The surface this binder covers is a helical patch on a type II secretion system protein from Campylobacter, where greasy and aromatic side chains lie among charged ones. The binder is a nanobody, with three loops called CDR1, CDR2 and CDR3.

Target sequence: MNFNDILAGLGYTPNDALVDQAKRILSNADLDDAKISHILALNEKLKVFSGFVAMSNSEDVFKIKCESASKEDKDGFNDLVKEWASKYRFKVKKLDGKETYYVLGWE

Starting nanobody: QVQLVESGGGLVQAGGSLRLSCAASGRTFRIYDMAWFRQAPGKEREFVAAVTNGGSTNYADSVKGRFTISRDNAKNTVFLQMNSLKPEDTAVYYCAAELLLRGGGTDFSEAYWGQGTQVTVSS

Backbone model:
Amino acid sequence: MNFNDILAGLGYTPNDALVDQAKRILSNADLDDAKISHILALNEKLKVFSGFVAMSNSEDVFKIKCESASKEDKDGFNDLVKEWASKYRFKVKKLDGKETYYVLGWE
Amino acid sequence: QVQLVESGGGLVQAGGSLRLSCAASGRTFRIYDMAWFRQAPGKEREFVAAVTNGGSTNYADSVKGRFTISRDNAKNTVFLQMNSLKPEDTAVYYCAAELLLRGGGTDFSEAYWGQGTQVTVSS
Repeated sequence: MNFNDILAGLGYTPNDALVDQAKRILSNADLDDAKISHILALNEKLKVFSGFVAMSNSEDVFKIKCESASKEDKDGFNDLVKEWASKYRFKVKKLDGKETYYVLGWE
Repeated sequence: QVQLVESGGGLVQAGGSLRLSCAASGRTFRIYDMAWFRQAPGKEREFVAAVTNGGSTNYADSVKGRFTISRDNAKNTVFLQMNSLKPEDTAVYYCAAELLLRGGGTDFSEAYWGQGTQVTVSS
């Protein structure tokens, strides 16, 4: 899977800077094609809870974020991320006080 | 992490109807994509129908127009309404739960499975 396809799958219009950012993120978290496929599938599945996967603006990581104010959406979002991380062996860190997780790697 | 128990199977005459239920454990049911598969004696397990956590459905060609999958997230239950049953529908029907549905909605290789319920359609 090439970086343009990864970026498009996350809703970006690819360019050289975004490709370079994606390269650093994949390298930092040691993400192979199978792990990227699971991340892209998660991004699609999160939409029902107003969630998404994006590249962080402040660190070279993927973040998983929920934009909904709804308790039902937030609960579903958190349940999905926790089950996803557990089942596919991703290391994630939830940011204190935010409906946001960083993807740190895998086990 | 999810336990699935099927019910509603039995013996029915051709042309009849049955409604299968699959009860799921836990509050995380609504994040899963759910499916029904079936396995007739001497045959491989085959896809019947799926419903995503978002409500989108997919059916095998052999059951389109006759079977309807639905889910009730409040009751942690998925249903298969089977109408116009044929002897060829005779099988053990299995419920499956998959966190990430792939392969055009038919790849449940990493799914949690129930133990199945027998459906027998007599001529």

Numbering runs sequentially along each chain, without an antibody scheme. Every structure and outcome here comes from computer prediction, and none is measured. Each mutant alters the working design, meaning the best nanobody so far, and is compared with it.

We begin with leucine 100 to serine, in CDR3. The leucine rests against the target's His38, Ala41, Lys45, Trp84 and Tyr88. The binder bearing serine is predicted to engage the target less tightly, and the mutation is dropped. Serine hydrogen bonds to His38 but no longer reaches Ala41, Lys45 or Trp84. A polar bond seems poor compensation for that lost packing.

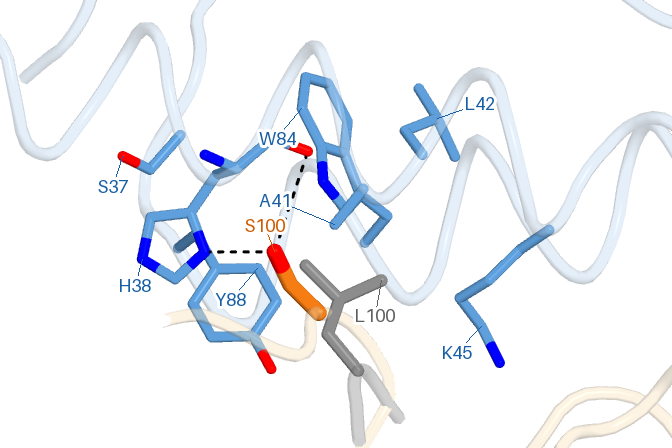
Leucine 100 to serine near the target's His38, Ala41 and Tyr88, with the old side chain gray, the new one orange and target residues blue. Throughout, dashed lines are the polar contacts of just the one model drawn; only those that persist from model to model count as bonds in the text.

Two residues along comes arginine 102 to phenylalanine. The arginine only grazes the target's Ser37 and His38. What this mutation produces is tighter predicted binding, and it enters the working design. The ring settles against His38 and Ala41, probably covering them better than a flexible, charged chain can.

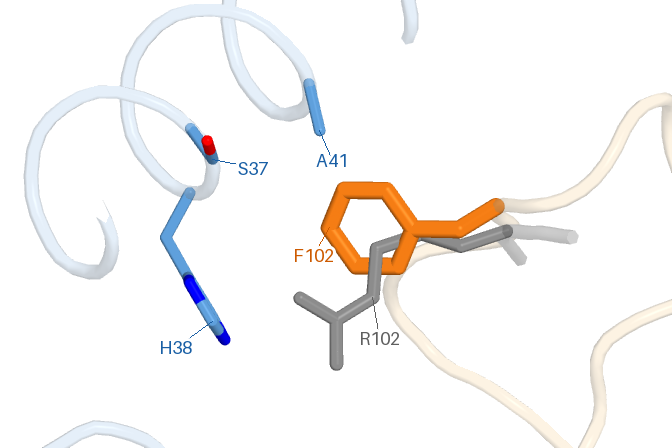
Arginine 102 to phenylalanine beside the target's Ser37, His38 and Ala41.

In CDR1, arginine 27 to tyrosine is paired with tyrosine 32 to arginine. The original arginine forms a salt bridge with the target's Asp79, and the original tyrosine hydrogen bonds to Glu83. Against the working design, predicted binding is judged far worse. Arg32 makes a salt bridge with Glu83, but Tyr27 finds no lasting contact, and the binder's Thr28 and Arg30 also let go of Asp79. That release may explain the result, though either mutation could be responsible.

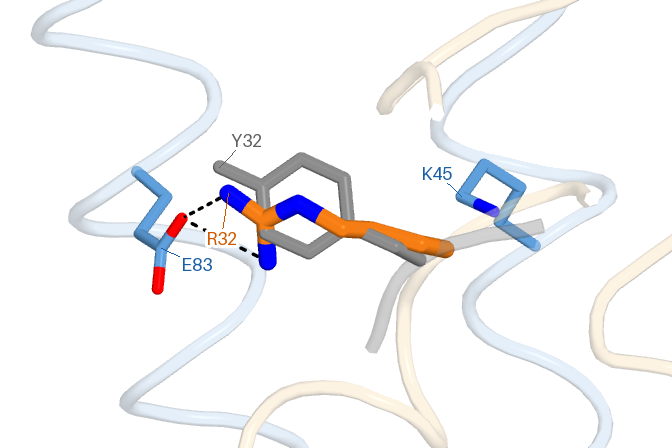
Tyrosine 32 to arginine with the target's Lys45 and Glu83.

Phenylalanine 102 to aspartate comes with glutamate 110 to aspartate. The ring lies on the target's His38 and Ala41, while the glutamate has a backbone hydrogen bond with Lys87. This variant shows much poorer predicted binding. Asp102 has no stable partner, and Asp110 touches Lys87 without the bond. Both losses plausibly matter.

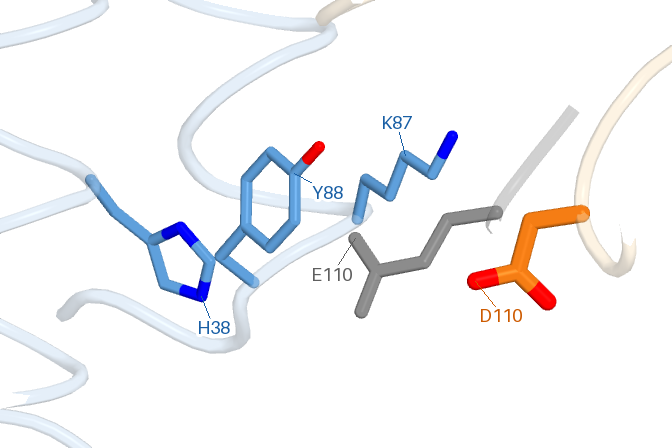
Glutamate 110 to aspartate with the target's His38, Lys87 and Tyr88.

Leucine 99 to lysine alters a CDR3 residue that nestles among the target's Leu80, Glu83, Trp84 and Lys87, with a backbone hydrogen bond to Lys45. After this mutation, predicted affinity is far lower. No reliable bound arrangement emerges, so new contacts cannot be read. A positive charge is probably unwelcome in a greasy site flanked by lysines.

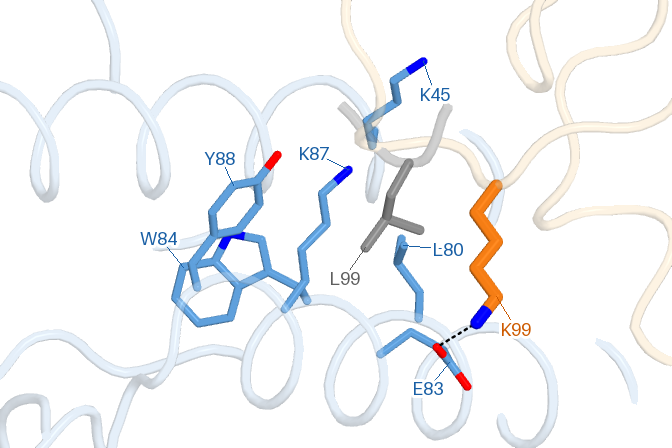
Leucine 99 to lysine among the target's Lys45, Leu80, Trp84 and Lys87.

Next, aspartate 33 to asparagine in CDR1 joins asparagine 53 to tyrosine in CDR2. Both old residues meet the target's Lys45, the aspartate through a salt bridge. The binder bearing this pair is predicted to hold the target more tightly, and both are kept. Asn33 scarcely reaches Lys45, while Tyr53 leans on Val48. The new hydrophobic contact may outweigh the lost bridge, but this pair alone cannot show that.

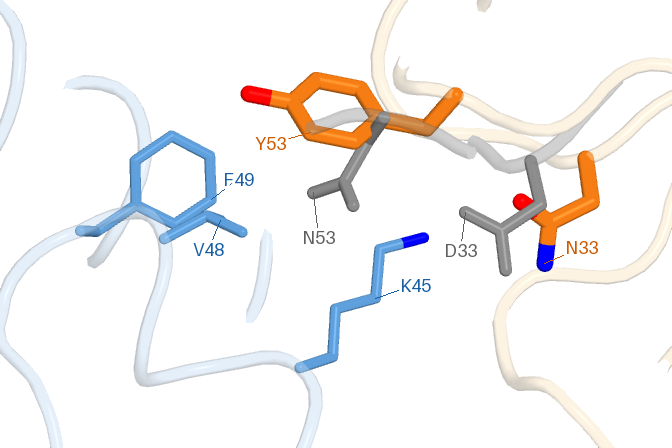
Asparagine 53 to tyrosine and aspartate 33 to asparagine near the target's Lys45, Val48 and Phe49.

Isoleucine 31 to valine trims one carbon from a residue that touches the target's Asp79, Leu80 and Glu83 and has a backbone hydrogen bond with Lys45. The result is tighter predicted binding, so valine stays. It keeps the bond and now packs against Lys45, Val48 and Phe49, while the binder's Arg27 gains a salt bridge with Asp75. The smaller side chain appears to let CDR1 seat differently.

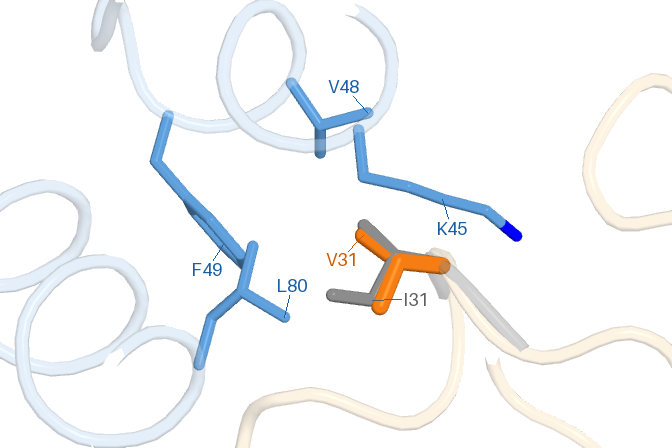
Isoleucine 31 to valine near the target's Lys45, Val48, Phe49 and Leu80, with the old binder overlaid on the new pose.

Leucine 100 to glycine removes a side chain that now contacts the target's His38, Ala41, Lys45 and Tyr88. Set against the working design, its predicted binding is judged worse. Only a backbone hydrogen bond with Tyr88 survives at this position, and the binder's Phe102 loses His38. As with serine, the site probably misses the leucine's bulk.

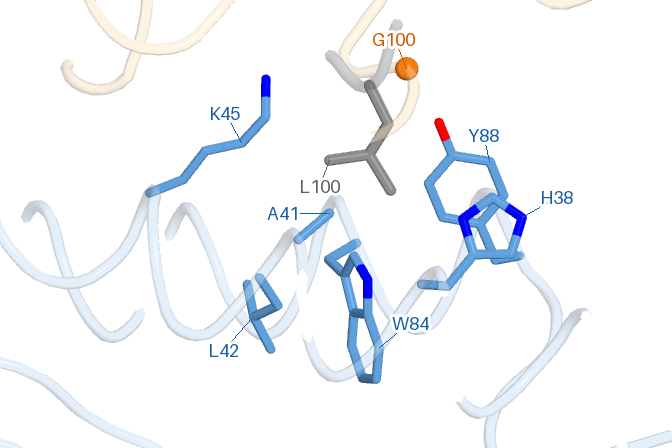
Leucine 100 to glycine among the target's His38, Ala41, Lys45 and Tyr88.

Valine 31 to isoleucine is combined with tyrosine 32 to lysine. The valine sits against the target's Lys45, Val48 and Phe49, and the tyrosine bonds to Glu83. The variant shows far poorer predicted binding, and no trustworthy pose is found. An earlier working design had isoleucine in otherwise the same setting and did find a pose, so suspicion falls mainly on the lysine.

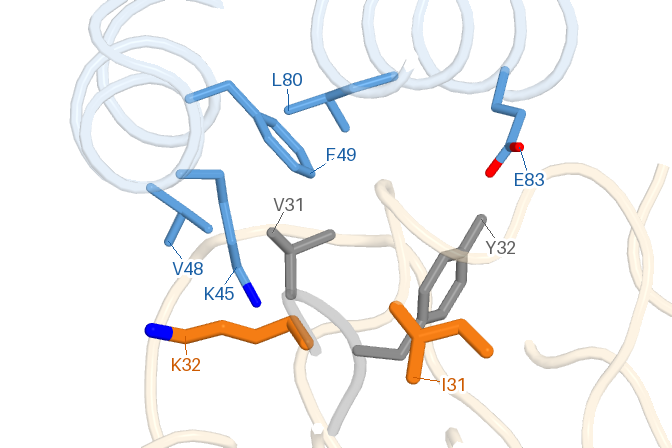
Valine 31 to isoleucine and tyrosine 32 to lysine near the target's Lys45, Phe49 and Glu83, with the variant overlaid on the earlier design's pose.

Tyrosine 53 to asparagine restores the starting residue where the ring currently lies along the target's Lys45. Afterward, predicted affinity is much lower. Asparagine hydrogen bonds to Lys45, but CDR1 contacts shift and the binder's Arg27 loses Asp75. This single change shows that the tyrosine matters here, perhaps because its broad ring steadies the whole pose.

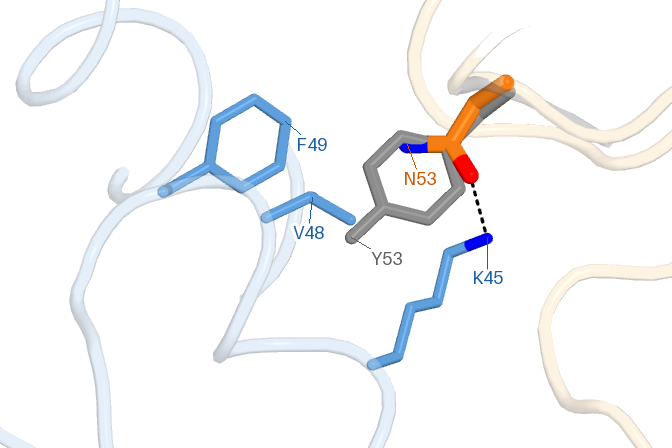
Tyrosine 53 to asparagine near the target's Lys45, Val48 and Phe49, with the old binder overlaid on the new pose.

Tyrosine 112 to aspartate changes a CDR3 residue that just brushes the target's Lys87. The mutant is predicted to engage the target about as tightly as the working design, which keeps its tyrosine. Aspartate is equally marginal, and no salt bridge forms despite the opposite charge nearby.

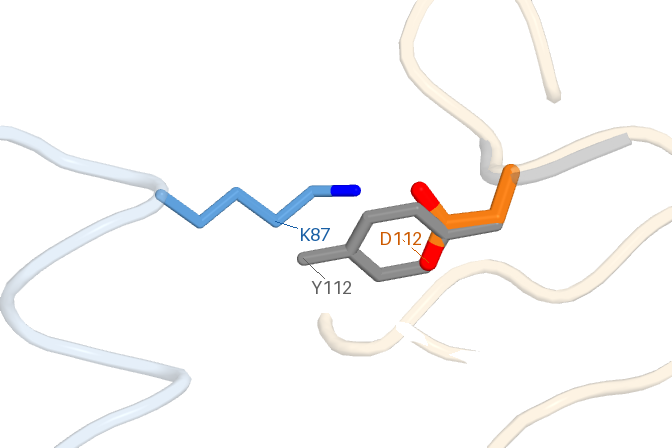
Tyrosine 112 to aspartate beside the target's Lys87.

Asparagine 33 to isoleucine arrives with leucine 100 to isoleucine. The asparagine hardly meets the target's Lys45, and the leucine contacts His38, Ala41, Lys45 and Tyr88. Together they produce far weaker predicted binding. Ile33 remains on the fringe, Ile100 trades Lys45 for Trp84, and the binder's Arg27 loses its bridges to Asp75 and Asp79. Branching close to the backbone may disturb either loop, but the two effects cannot be separated.

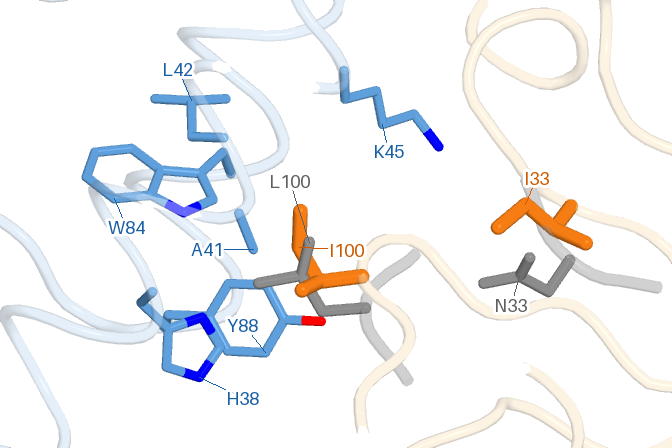
Leucine 100 to isoleucine and asparagine 33 to isoleucine near the target's His38, Lys45, Trp84 and Tyr88.

Leucine 99 to aspartate puts an acid where the leucine packs against the target's Leu80 and Trp84. Its predicted binding is judged far worse than the working design's. Aspartate turns to Lys87 and Tyr88, abandoning the leucine's partners, while the binder's Glu98 loses its own bridge to Lys87. With both charges faring badly, this position seems to need hydrophobic packing.

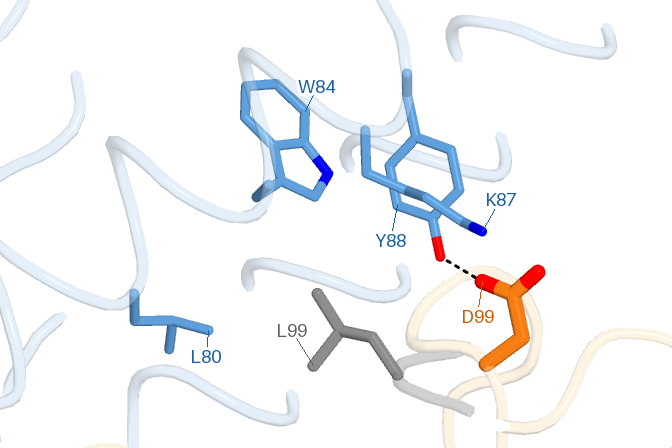
Leucine 99 to aspartate among the target's Leu80, Trp84, Lys87 and Tyr88.

Tyrosine 32 to phenylalanine is tested with phenylalanine 102 to methionine. The tyrosine bonds to the target's Glu83, and the ring at 102 covers Ser37, His38 and Ala41. This variant shows much poorer predicted binding. Lacking a hydroxyl, Phe32 merely touches Glu83, and Met102 loses His38. Either loss could account for the decline.

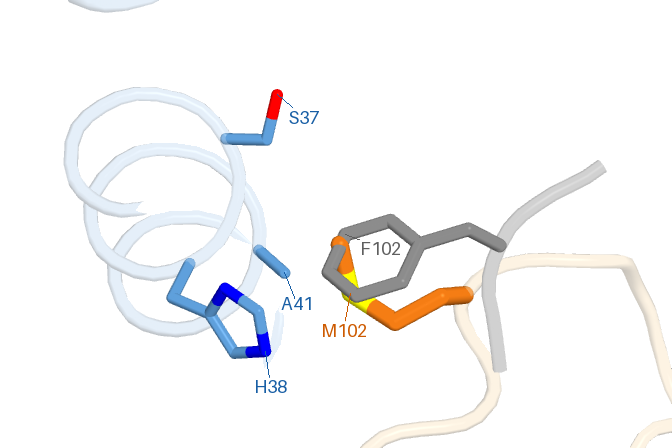
Phenylalanine 102 to methionine beside the target's Ser37, His38 and Ala41.

Arginine 30 to valine accompanies asparagine 33 to aspartate. The arginine lies against the target's Val48 and hydrogen bonds to its backbone, while the asparagine grazes Lys45. After these mutations, predicted affinity is higher, and both are carried forward. Val30 packs against Val48 and Phe49, and Asp33 restores the salt bridge with Lys45. Each looks chemically well matched, though their shares of the gain are unknown.

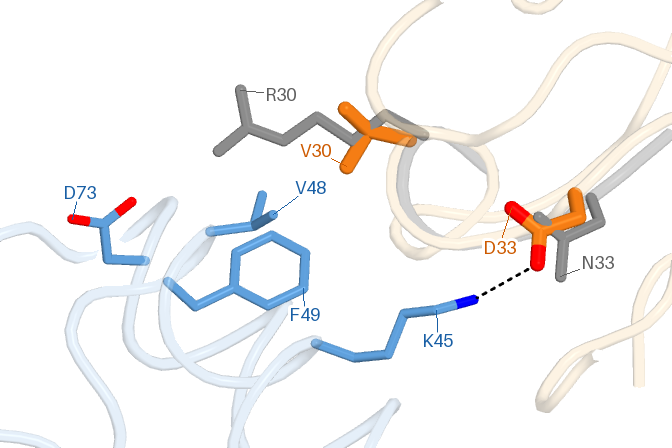
Arginine 30 to valine and asparagine 33 to aspartate near the target's Lys45, Val48 and Phe49.

Glycine 104 to asparagine alters a CDR3 position with no persistent target contact. The binder bearing it is predicted to bind about as tightly as before, and glycine is retained. Asparagine finds no partner either, which likely explains the indifference.

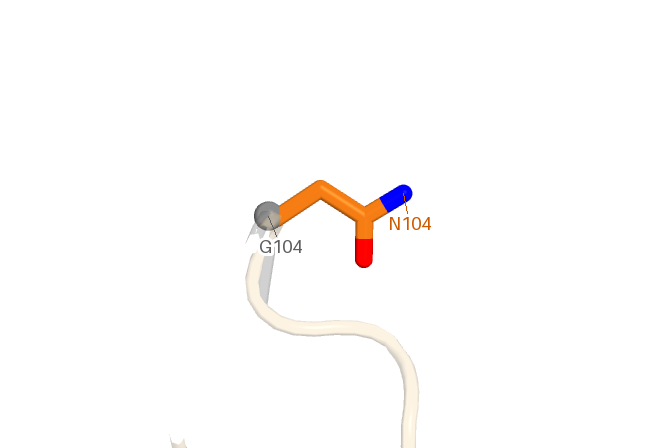
Glycine 104 to asparagine, with no target residue close enough to draw.

Aspartate 33 to threonine goes with tyrosine 53 to serine. The aspartate pairs with the target's Lys45, and the tyrosine rests on Lys45 and Val48. What the pair produces is far weaker predicted binding. Thr33 hardly reaches Lys45, Ser53 offers it only a hydrogen bond, and the binder's Arg27 again loses Asp75. This resembles the result with asparagine at 53, although the lost salt bridge at 33 may contribute.

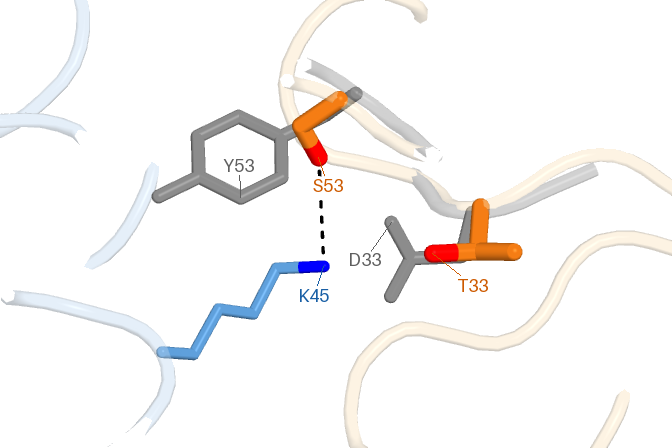
Tyrosine 53 to serine and aspartate 33 to threonine beside the target's Lys45, with the old binder overlaid on the new pose.

Valine 31 to leucine enlarges a side chain surrounded by the target's Lys45, Val48, Phe49 and Leu80. Compared with the working design, predicted binding is judged far worse. Leucine keeps Phe49 and Leu80 but exchanges its packing on Lys45 and Val48 for Asp79, and the binder's Arg27 parts from Asp75. As with isoleucine, an extra carbon seems to push CDR1 into a less favorable position.

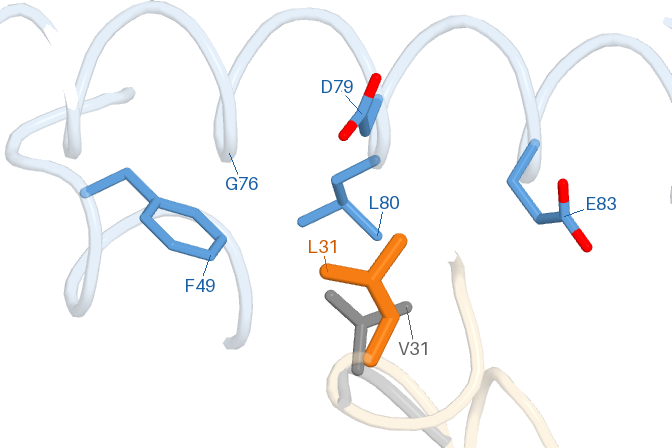
Valine 31 to leucine near the target's Phe49, Asp79 and Leu80, with the old binder overlaid on the new pose.

The best design overall carries arginine 30 to valine, isoleucine 31 to valine, asparagine 53 to tyrosine and arginine 102 to phenylalanine, with position 33 back at its original aspartate. It is predicted to bind far better than the starting nanobody, and its interface is modelled with confidence.

Final nanobody: QVQLVESGGGLVQAGGSLRLSCAASGRTFVVYDMAWFRQAPGKEREFVAAVTYGGSTNYADSVKGRFTISRDNAKNTVFLQMNSLKPEDTAVYYCAAELLLFGGGTDFSEAYWGQGTQVTVSS

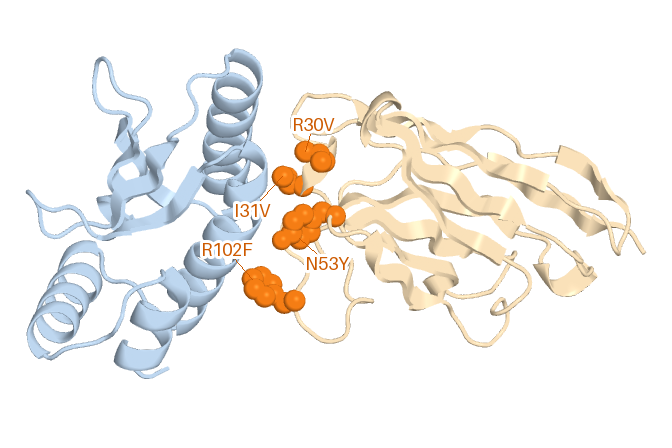
The whole final complex, with the target pale blue, the binder pale orange and side chains that differ from the start as orange spheres.

For this target, the predictions favor hydrophobic side chains of the right size. The binder's Leu99 covers the target's Leu80, Trp84 and Tyr88, while Leu100 and Phe102 cover His38 and Ala41. Around the target's Val48 and Phe49, they favor a compact valine at binder position 31 and a broad tyrosine at 53, with valine at 30 supported only as part of a pair.

The favored design surrounds this packing with matched polar partners: the binder's Arg27 with the target's Asp75 and Asp79, Tyr32 with Glu83, Asp33 with Lys45, and Glu98 with Lys87. None of these binder residues is mutated alone, so their individual worth is less certain. Positions 104 and 112 tolerate the substitutions tried.

The predictions argue against a charge at 99, a tiny residue at 100, a small polar one at 53 and anything bulkier than valine at 31. They also discourage giving up well-fitted packing for a new hydrogen bond or salt bridge.